A surface rich in lysine and arginine poses a chemical problem for a binder. Its long, flexible side chains can pair with acids, but water competes for every charge, and the prolines, glycines and exposed backbone between them call for different partners. Such was the site on small ribosomal subunit protein eS6 from Asgard archaea, approached here with a 94-residue minibinder.

Target sequence: MKIVINDPKLGKSLQKEVSEEKIRSLIGLKIGETISGTIFEYQGYEFKISGGSDSDGVPMRPDVHGGIRKRLFVSKGPGFKPAKLKRKGIRKKKMIRGNIITEDIAQINLIITKWGKEPIFKVEKKPKEKKSKK

Starting binder: GSYYAKMVAEHLFEIVDKEKGVIYDVEIDIWKFDYHLQAYIDVWEYDLDGDPDGEPLEPRAMEVIVGMNPDEDYEFDIDEAIEEAVEFVREKLQ

Backbone model:
Amino acid sequence: MKIVINDPKLGKSLQKEVSEEKIRSLIGLKIGETISGTIFEYQGYEFKISGGSDSDGVPMRPDVHGGIRKRLFVSKGPGFKPAKLKRKGIRKKKMIRGNIITEDIAQINLIITKWGKEPIFKVEKKPKEKKSKK
Amino acid sequence: GSYYAKMVAEHLFEIVDKEKGVIYDVEIDIWKFDYHLQAYIDVWEYDLDGDPDGEPLEPRAMEVIVGMNPDEDYEFDIDEAIEEAVEFVREKLQ
């Protein structure tokens, strides 16, 4: 179980492993809700839940209510989203997860909205990866 | 409540990989949150020389942050965000 902390002032992200016990306190919360950083030992910080993904990697969407995975079939007919299909005759499936944190969530994405006194970010270990983009 | 998220762009394109013999259909949705832009990406893979009516693989779903700013009123460059999301997809599909 992990969290990803995003700092909009620094433009940086940090991934941290956390216990399932700490994550259980977040079950039932939605994308957009604010939490205290105290649960992760980041005193004085506040985070907004910006997203997450389940154990299969399917991302949470802010516009889909609920805590379940949904399959959205893209097909001809009533209610079909007008995204143009490039391949004839094939109904595409989308895998979408709702906006509520449940036991199936394996990663929670957080964005800092209030900064505490102690810095979260340490010296970055992979500066070359940014320069070695293709 | 107090949370606002809004889709601000949709970008659809293909990636052709002749070495693998496949075509990827890609859909990118850019969503604006209070302090960041997030791309939601779906990818469907087809055989390059296959039946045009054939079934694609199940979608690969990805997300990536494509902009951050501490000012909630910051006006992001949406075209730049799309370019970042496209680059992210191309990297992941190699």

All structures and binding outcomes were computed from models of the complex, and none was measured. Each round altered the best binder so far, called the parent.

## Round 1: Glu14 and Asp34

Glutamate 14 was changed to aspartate and aspartate 34 to tyrosine. In the parent, Glu14 lay against the target's Lys86, and Asp34 formed a salt bridge with its Lys48. The predicted effect on binding to eS6 was unfavorable.

The variant could not be placed reliably. Removing the acid beside Lys48 may have hurt, but the two substitutions could not be separated.

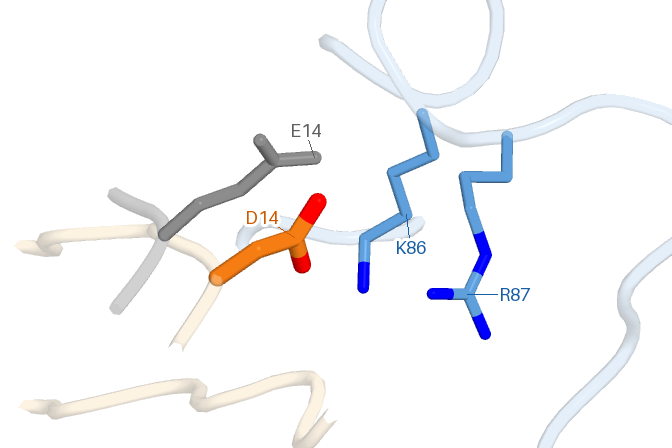
Glutamate 14 to aspartate near the target's Lys86 and Arg87, with the old side chain gray, the new one orange and target residues blue. Each close-up shows one of several predicted models, with close polar atoms joined by dashes; the text goes by what most predictions agree on, which may be fewer bonds.

## Round 2: Glu14 and Asp25

Glutamate 14 to aspartate, again beside the target's Lys86, was paired with aspartate 25 to threonine, whose original acid bridged to the target's Lys92. Per the model, the pair probably lowered affinity.

The binder shifted, and both new residues engaged the target's Arg87, Asp14 by a salt bridge and Thr25 by a hydrogen bond. These apparently did not repay the loss of the Lys92 bridge and of another between binder Asp42 and target Arg61.

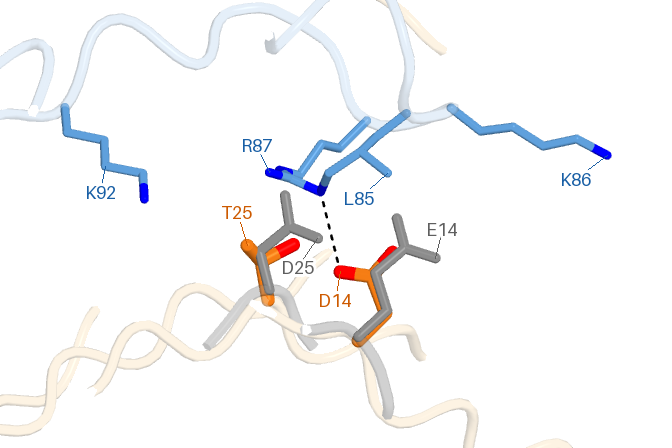
Aspartate 25 to threonine and glutamate 14 to aspartate, with the target's Lys86, Arg87 and Lys92.

## Round 3: Glu14 and Asp42

Glutamate 14, against the target's Lys86, became tyrosine. Aspartate 42, which paired with the target's Arg61 and touched its Lys94, became glutamate. Binding was expected to fall far below the parent's.

No dependable pose emerged, leaving it unclear whether the bulky ring, the longer acid or both were responsible.

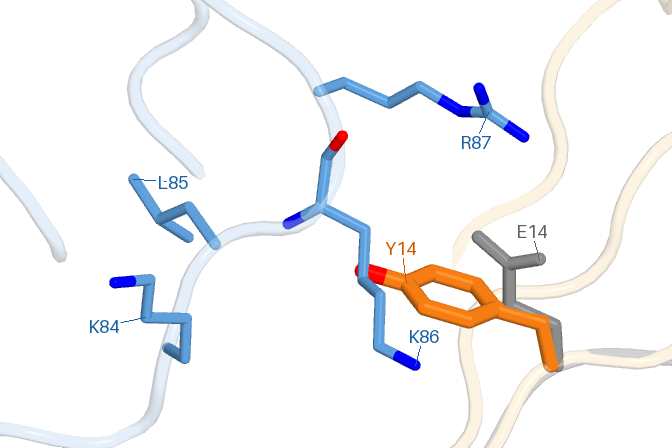
Glutamate 14 to tyrosine, laid onto the parent's pose near the target's Lys86 and Arg87.

## Round 4: Pro56 and Glu63

This round changed proline 56 to methionine and glutamate 63 to isoleucine. Pro56 had no consistent partner, while Glu63 rested on the target's Pro59 and hydrogen-bonded to its Asn109. The pair had essentially no predicted effect.

In a shifted pose, Met56 reached the target's Lys94 and Ile63 made no lasting contact. Binder Tyr40 gained a hydrogen bond to the backbone of target Met60, while Asp42 lost its salt bridge. Gains and losses may have cancelled, and the parent was kept.

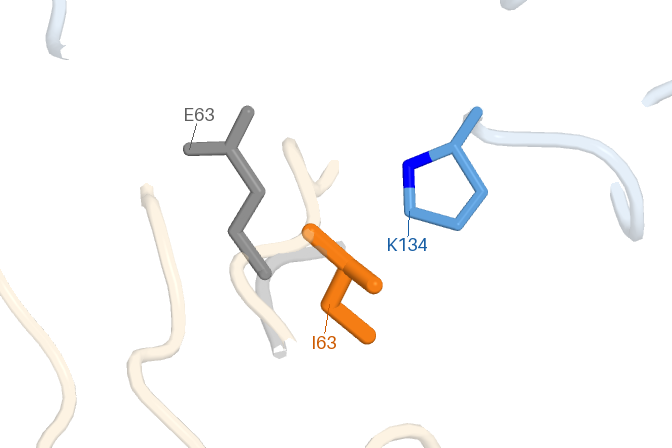
Glutamate 63 to isoleucine, with the old binder laid onto the new pose and the target's Lys134 drawn.

## Round 5: Leu12

Leucine 12, which only grazed the target's Ala83, was changed to threonine. According to the model, this probably left affinity unchanged.

Thr12 found no regular partner. With little contact to lose, a smaller polar side chain seemed tolerable, but it was not carried forward.

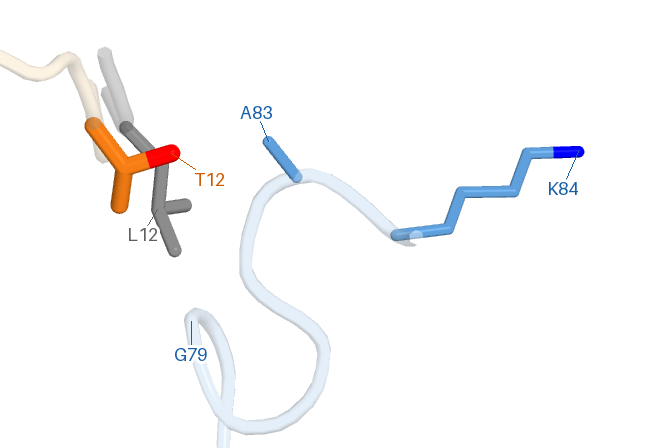
Leucine 12 to threonine near the target's Gly79, Ala83 and Lys84.

## Round 6: Pro56

Proline 56, a loop residue without lasting target contact, became isoleucine. Binding was expected to decrease relative to the parent.

The pose became uncertain, and no lost contact explained it. Proline restrains a loop, but methionine had been tolerated here alongside another substitution, so proline itself did not appear essential.

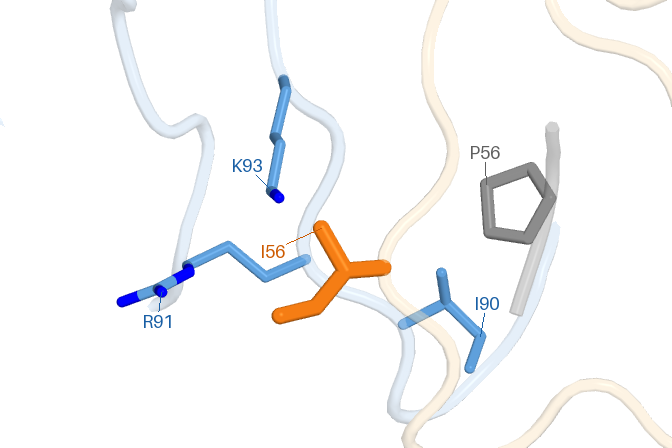
Proline 56 to isoleucine, laid onto the parent's pose near the target's Ile90, Arg91 and Lys93.

## Round 7: Glu58

Glutamate 58, another loop residue with no stable partner on the target, was shortened to aspartate. The prediction for eS6 binding was unfavorable.

Although the charge was preserved, the model gave no trustworthy placement. The parent's contacts offered no explanation.

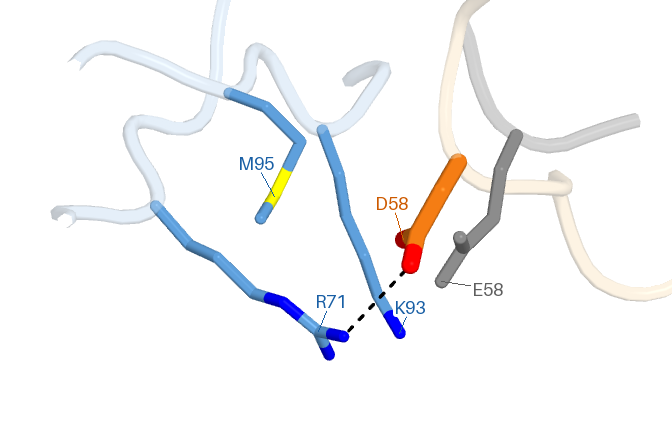
Glutamate 58 to aspartate near the target's Arg71, Lys93 and Met95.

## Round 8: Met68

Methionine 68, which packed against the target's Pro8 and Gly11, was changed to glutamine. Per the model, this probably weakened binding.

Again there was no reliable pose. Glutamine is about as long as methionine, but its water-loving amide was plausibly a poorer cover for a proline ring and a glycine.

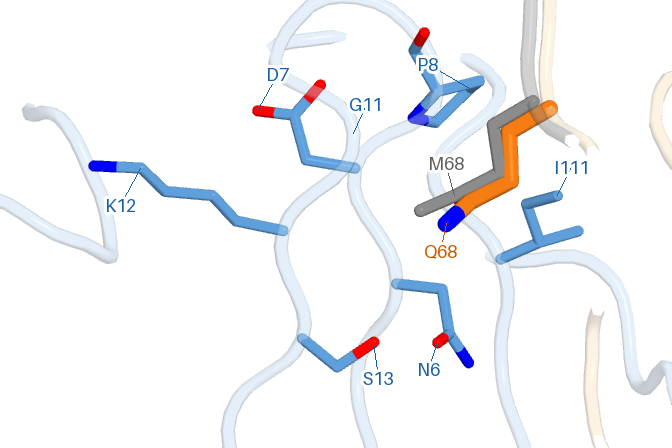
Methionine 68 to glutamine beside the target's Asn6, Pro8 and Gly11.

## Round 9: Leu12

Leucine 12, still only brushing the target's Ala83, became phenylalanine. Binding was expected to stay level with the parent's.

The ring reached the target's Phe80, Lys81 and Leu85, yet the added contact brought no clear benefit. Together with threonine, this suggested a position indifferent to side-chain size in this parent. Leucine stayed.

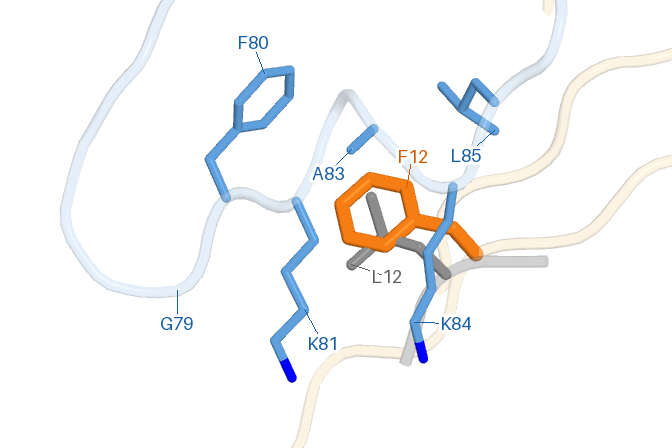
Leucine 12 to phenylalanine among the target's Phe80, Lys81, Ala83 and Leu85.

## Round 10: Trp31

Tryptophan 31, lying against the target's Pro62 and Asp63, was changed to tyrosine. The predicted effect was favorable, and the variant became the parent.

Tyr31 kept both contacts and added a hydrogen bond to Asp63. Tyrosine likely suited this spot because its ring could cover the proline while its hydroxyl served the neighboring acid. Nearby, binder Phe33 gained packing on target Ser50, and binder Tyr40 bonded to the backbone of target Met60.

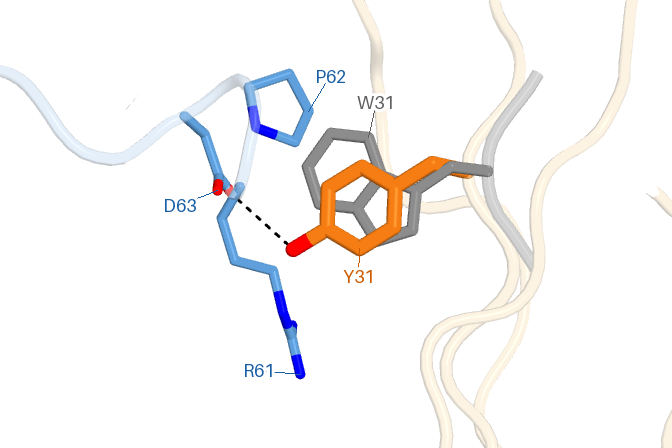
Tryptophan 31 to tyrosine beside the target's Arg61, Pro62 and Asp63.

## Round 11: Glu10 and Asp42

Glutamate 10 to glutamine was combined with aspartate 42 to asparagine. Glu10 had no persistent contact, whereas Asp42 bridged to the target's Arg61 and touched its Lys94. The model indicated that the pair probably raised affinity, and both were carried forward.

Gln10 hydrogen-bonded to the target's backbone at Ser75 and Gly77, packed on Phe80, and paired its own backbone with that of Lys81. Asn42 gave up the salt bridge, stayed on Lys94 and bonded to the backbone of target Met95. Amides can donate hydrogen bonds to backbone carbonyls, which carboxylates cannot, and this may have helped. Neither substitution could be credited alone.

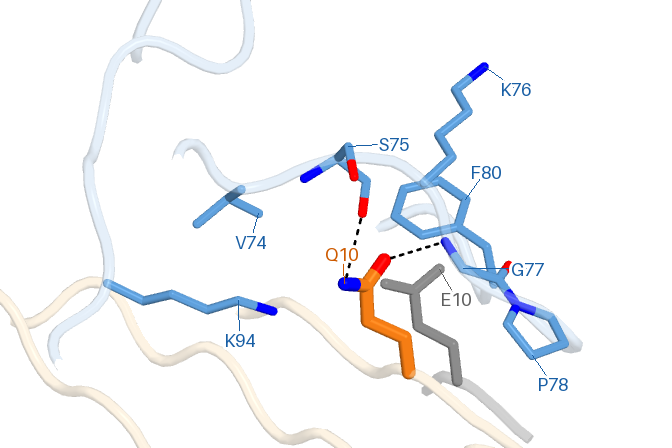
Glutamate 10 to glutamine beside the target's Ser75, Gly77 and Phe80.

## Round 12: Asp53

Aspartate 53, in marginal contact with the target's Lys88, was lengthened to glutamate. Binding was expected to drop below the parent's.

Glu53 made no sustained contact, so extra reach did not produce a salt bridge. Losing so faint a contact hardly explained the decline.

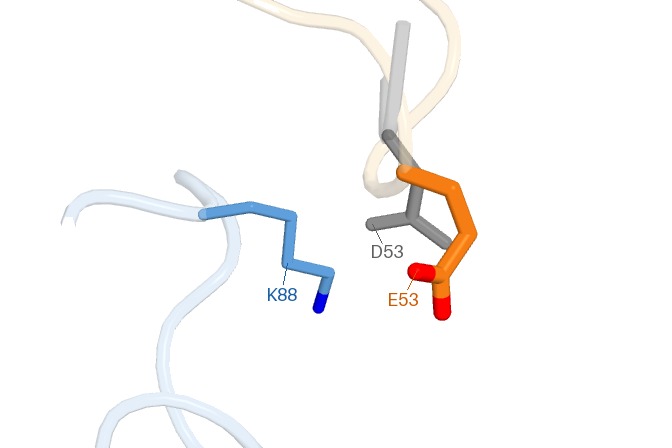
Aspartate 53 to glutamate near the target's Lys88.

## Round 13: Glu27

Glutamate 27, which packed on the target's Val74 and formed a salt bridge with its Lys94, became glutamine. The predicted effect was strongly unfavorable.

Gln27 scarcely reached Lys94, and the binder's Gln10 and Asn42 lost their bonds to the target backbone at Gly77 and Met95. Since the shape had hardly changed, the charge probably mattered, perhaps also steadying neighboring contacts. An acid-to-amide swap was thus no general recipe.

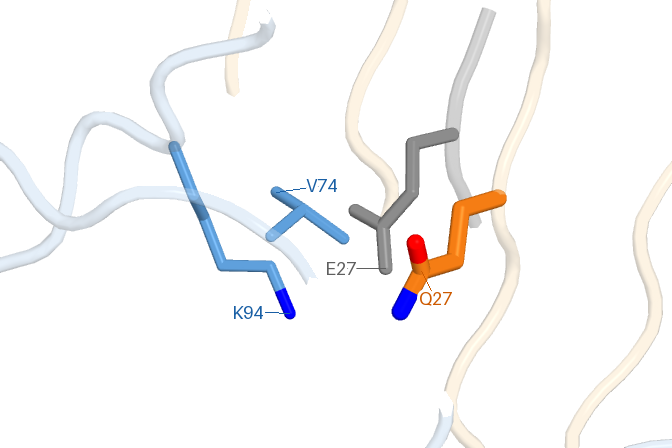
Glutamate 27 to glutamine beside the target's Val74 and Lys94.

## Round 14: Asn42

Asparagine 42, resting on the target's Lys94 and bonded to its Met95 backbone, was changed to tryptophan. Per the model, this probably lowered affinity sharply.

Trp42 kept both interactions and reached the target's Ile96. However, the binder's Phe33, Tyr35 and Trp44 lost packing on the target's Ser50, Ile111 and Lys93, respectively. The large ring may have been accommodated at the expense of the wider fit.

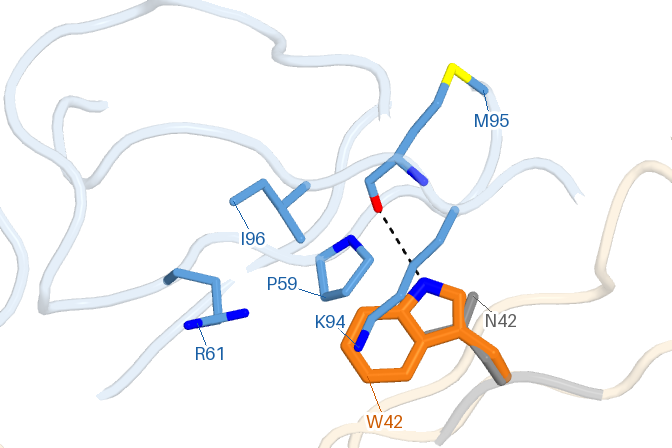
Asparagine 42 to tryptophan, with the old binder laid onto the new pose near the target's Lys94, Met95 and Ile96.

## Round 15: Glu63 and Asn69

Glutamate 63 became aspartate and asparagine 69 became glutamine. Glu63 touched the target's Pro59 and hydrogen-bonded to its Asn109, while Asn69 just brushed its Pro8. Binding was expected to decrease greatly.

Asp63 stayed on Pro59 but no longer bonded to Asn109, and Gln69 remained peripheral. The pose shifted, costing contacts at binder Gln10, Glu27 and Tyr35. The shorter acid was a plausible cause, though it was not tested alone.

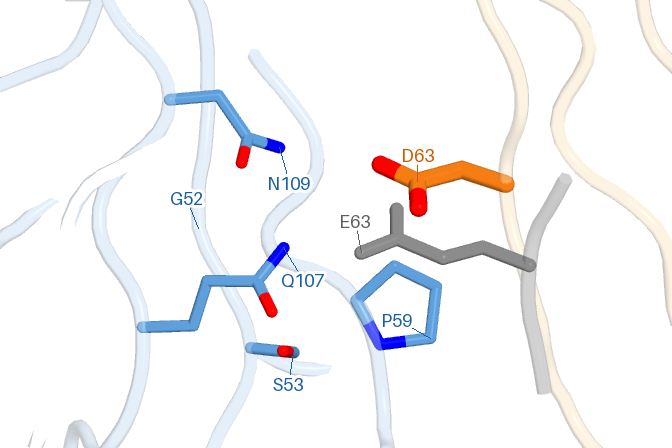
Glutamate 63 to aspartate near the target's Pro59 and Asn109.

## Round 16: Ile65

Isoleucine 65, by now only lightly touching the target's Asn6, was changed to methionine. The prediction was favorable, making this variant the parent.

Met65 packed against Asn6, probably because its longer, unbranched chain could close the gap. Elsewhere, binder His11 and Leu12 gained hydrogen bonds to the target backbone at Lys81 and Ala83, and the backbone of binder Pro52 bonded to target Arg87. The benefit may therefore have come partly from better overall seating.

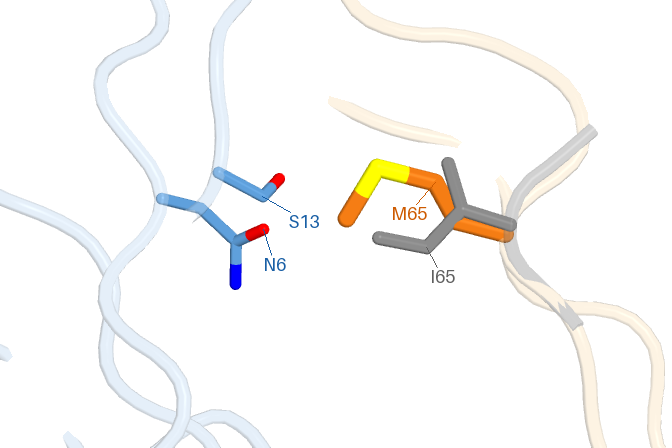
Isoleucine 65 to methionine beside the target's Asn6 and Ser13.

## Round 17: Asn42

Asparagine 42, still engaging the target's Lys94 and Met95 backbone, became valine. According to the model, this probably caused a large loss of affinity.

No credible pose was found. Valine is compact but branched, and its side chain cannot hydrogen-bond. Considered with tryptophan, it suggested that this position favored both modest size and polarity.

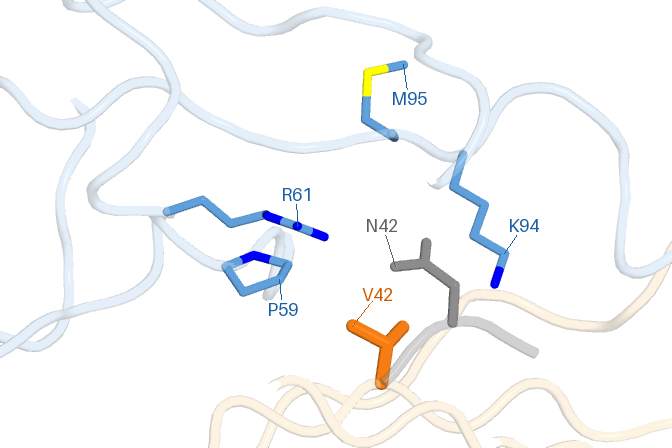
Asparagine 42 to valine near the target's Arg61, Lys94 and Met95.

## Round 18: Glu63

Glutamate 63, on the target's Pro59 and bonded to its Asn109, was changed to leucine. Binding was expected to fall well below the parent's.

Leu63 kept the proline contact but could not make the hydrogen bond, and binder Met7, Gln10 and Asp25 also lost contacts. As with aspartate, losing the Asn109 bond accompanied a large decline. Isoleucine had been tolerated in round 4, but with Met56 and in a different pose, so the bond's value seemed to depend on context.

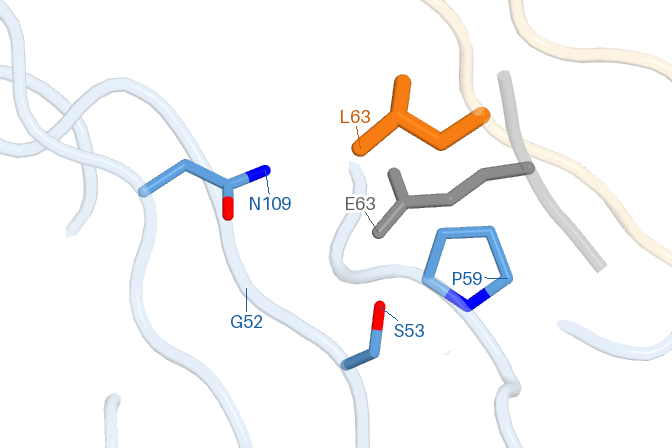
Glutamate 63 to leucine near the target's Pro59 and Asn109.

## Round 19: Tyr40

Tyrosine 40, which lay across the target's Pro59, Arg61 and Pro62, became methionine. The predicted effect on eS6 binding was strongly unfavorable.

Met40 touched the target's Met60, Arg61 and Pro62 but left Pro59, and binder Glu27 lost its packing on target Val74. A flexible chain probably could not replace a broad ring spanning two prolines and an arginine.

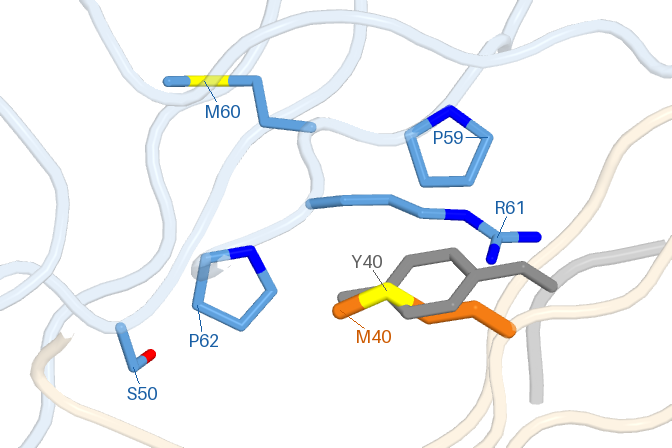
Tyrosine 40 to methionine beside the target's Pro59, Met60, Arg61 and Pro62.

## What the predictions favored

The best design came from round 16 and carried tryptophan 31 to tyrosine, glutamate 10 to glutamine, aspartate 42 to asparagine and isoleucine 65 to methionine. Its interface was modelled with confidence, and its predicted binding was far better than the starting binder's.

Final binder: GSYYAKMVAQHLFEIVDKEKGVIYDVEIDIYKFDYHLQAYINVWEYDLDGDPDGEPLEPRAMEVMVGMNPDEDYEFDIDEAIEEAVEFVREKLQ

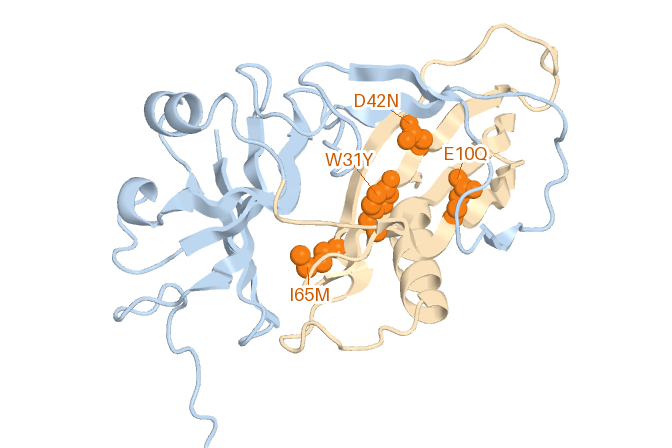
The final complex, with the target pale blue, the binder pale orange and the side chains that differ from the start as orange spheres.

The predictions favored matching each patch of eS6 separately. On the proline-rich loop from the target's Pro59 to Asp63, they favored binder aromatics: Tyr40 across the prolines, and Tyr31 with a hydrogen bond to Asp63. Where the target exposed backbone, around Ser75 to Gly77 and at Met95, they favored the amides Gln10 and Asn42, introduced together. Methionines at binder positions 65 and 68 suited the target's Asn6, Pro8 and Gly11.

Acids were favored where they had a definite partner, most clearly binder Glu27 with target Lys94, and Glu63 with target Asn109 in the later parents. Binder Asp25 and Asp34 paired with target Lys92 and Lys48, though neither was tested alone. Binder Asp29 and Trp44 also engaged the target's basic residues but were never varied.

The predictions argued against neutralizing Glu27, replacing the ring at 40, placing bulky or nonpolar residues at 42, or putting an amide at 68. They also discouraged assuming that loop positions with little contact were free to change, or that extra contact alone meant a better design.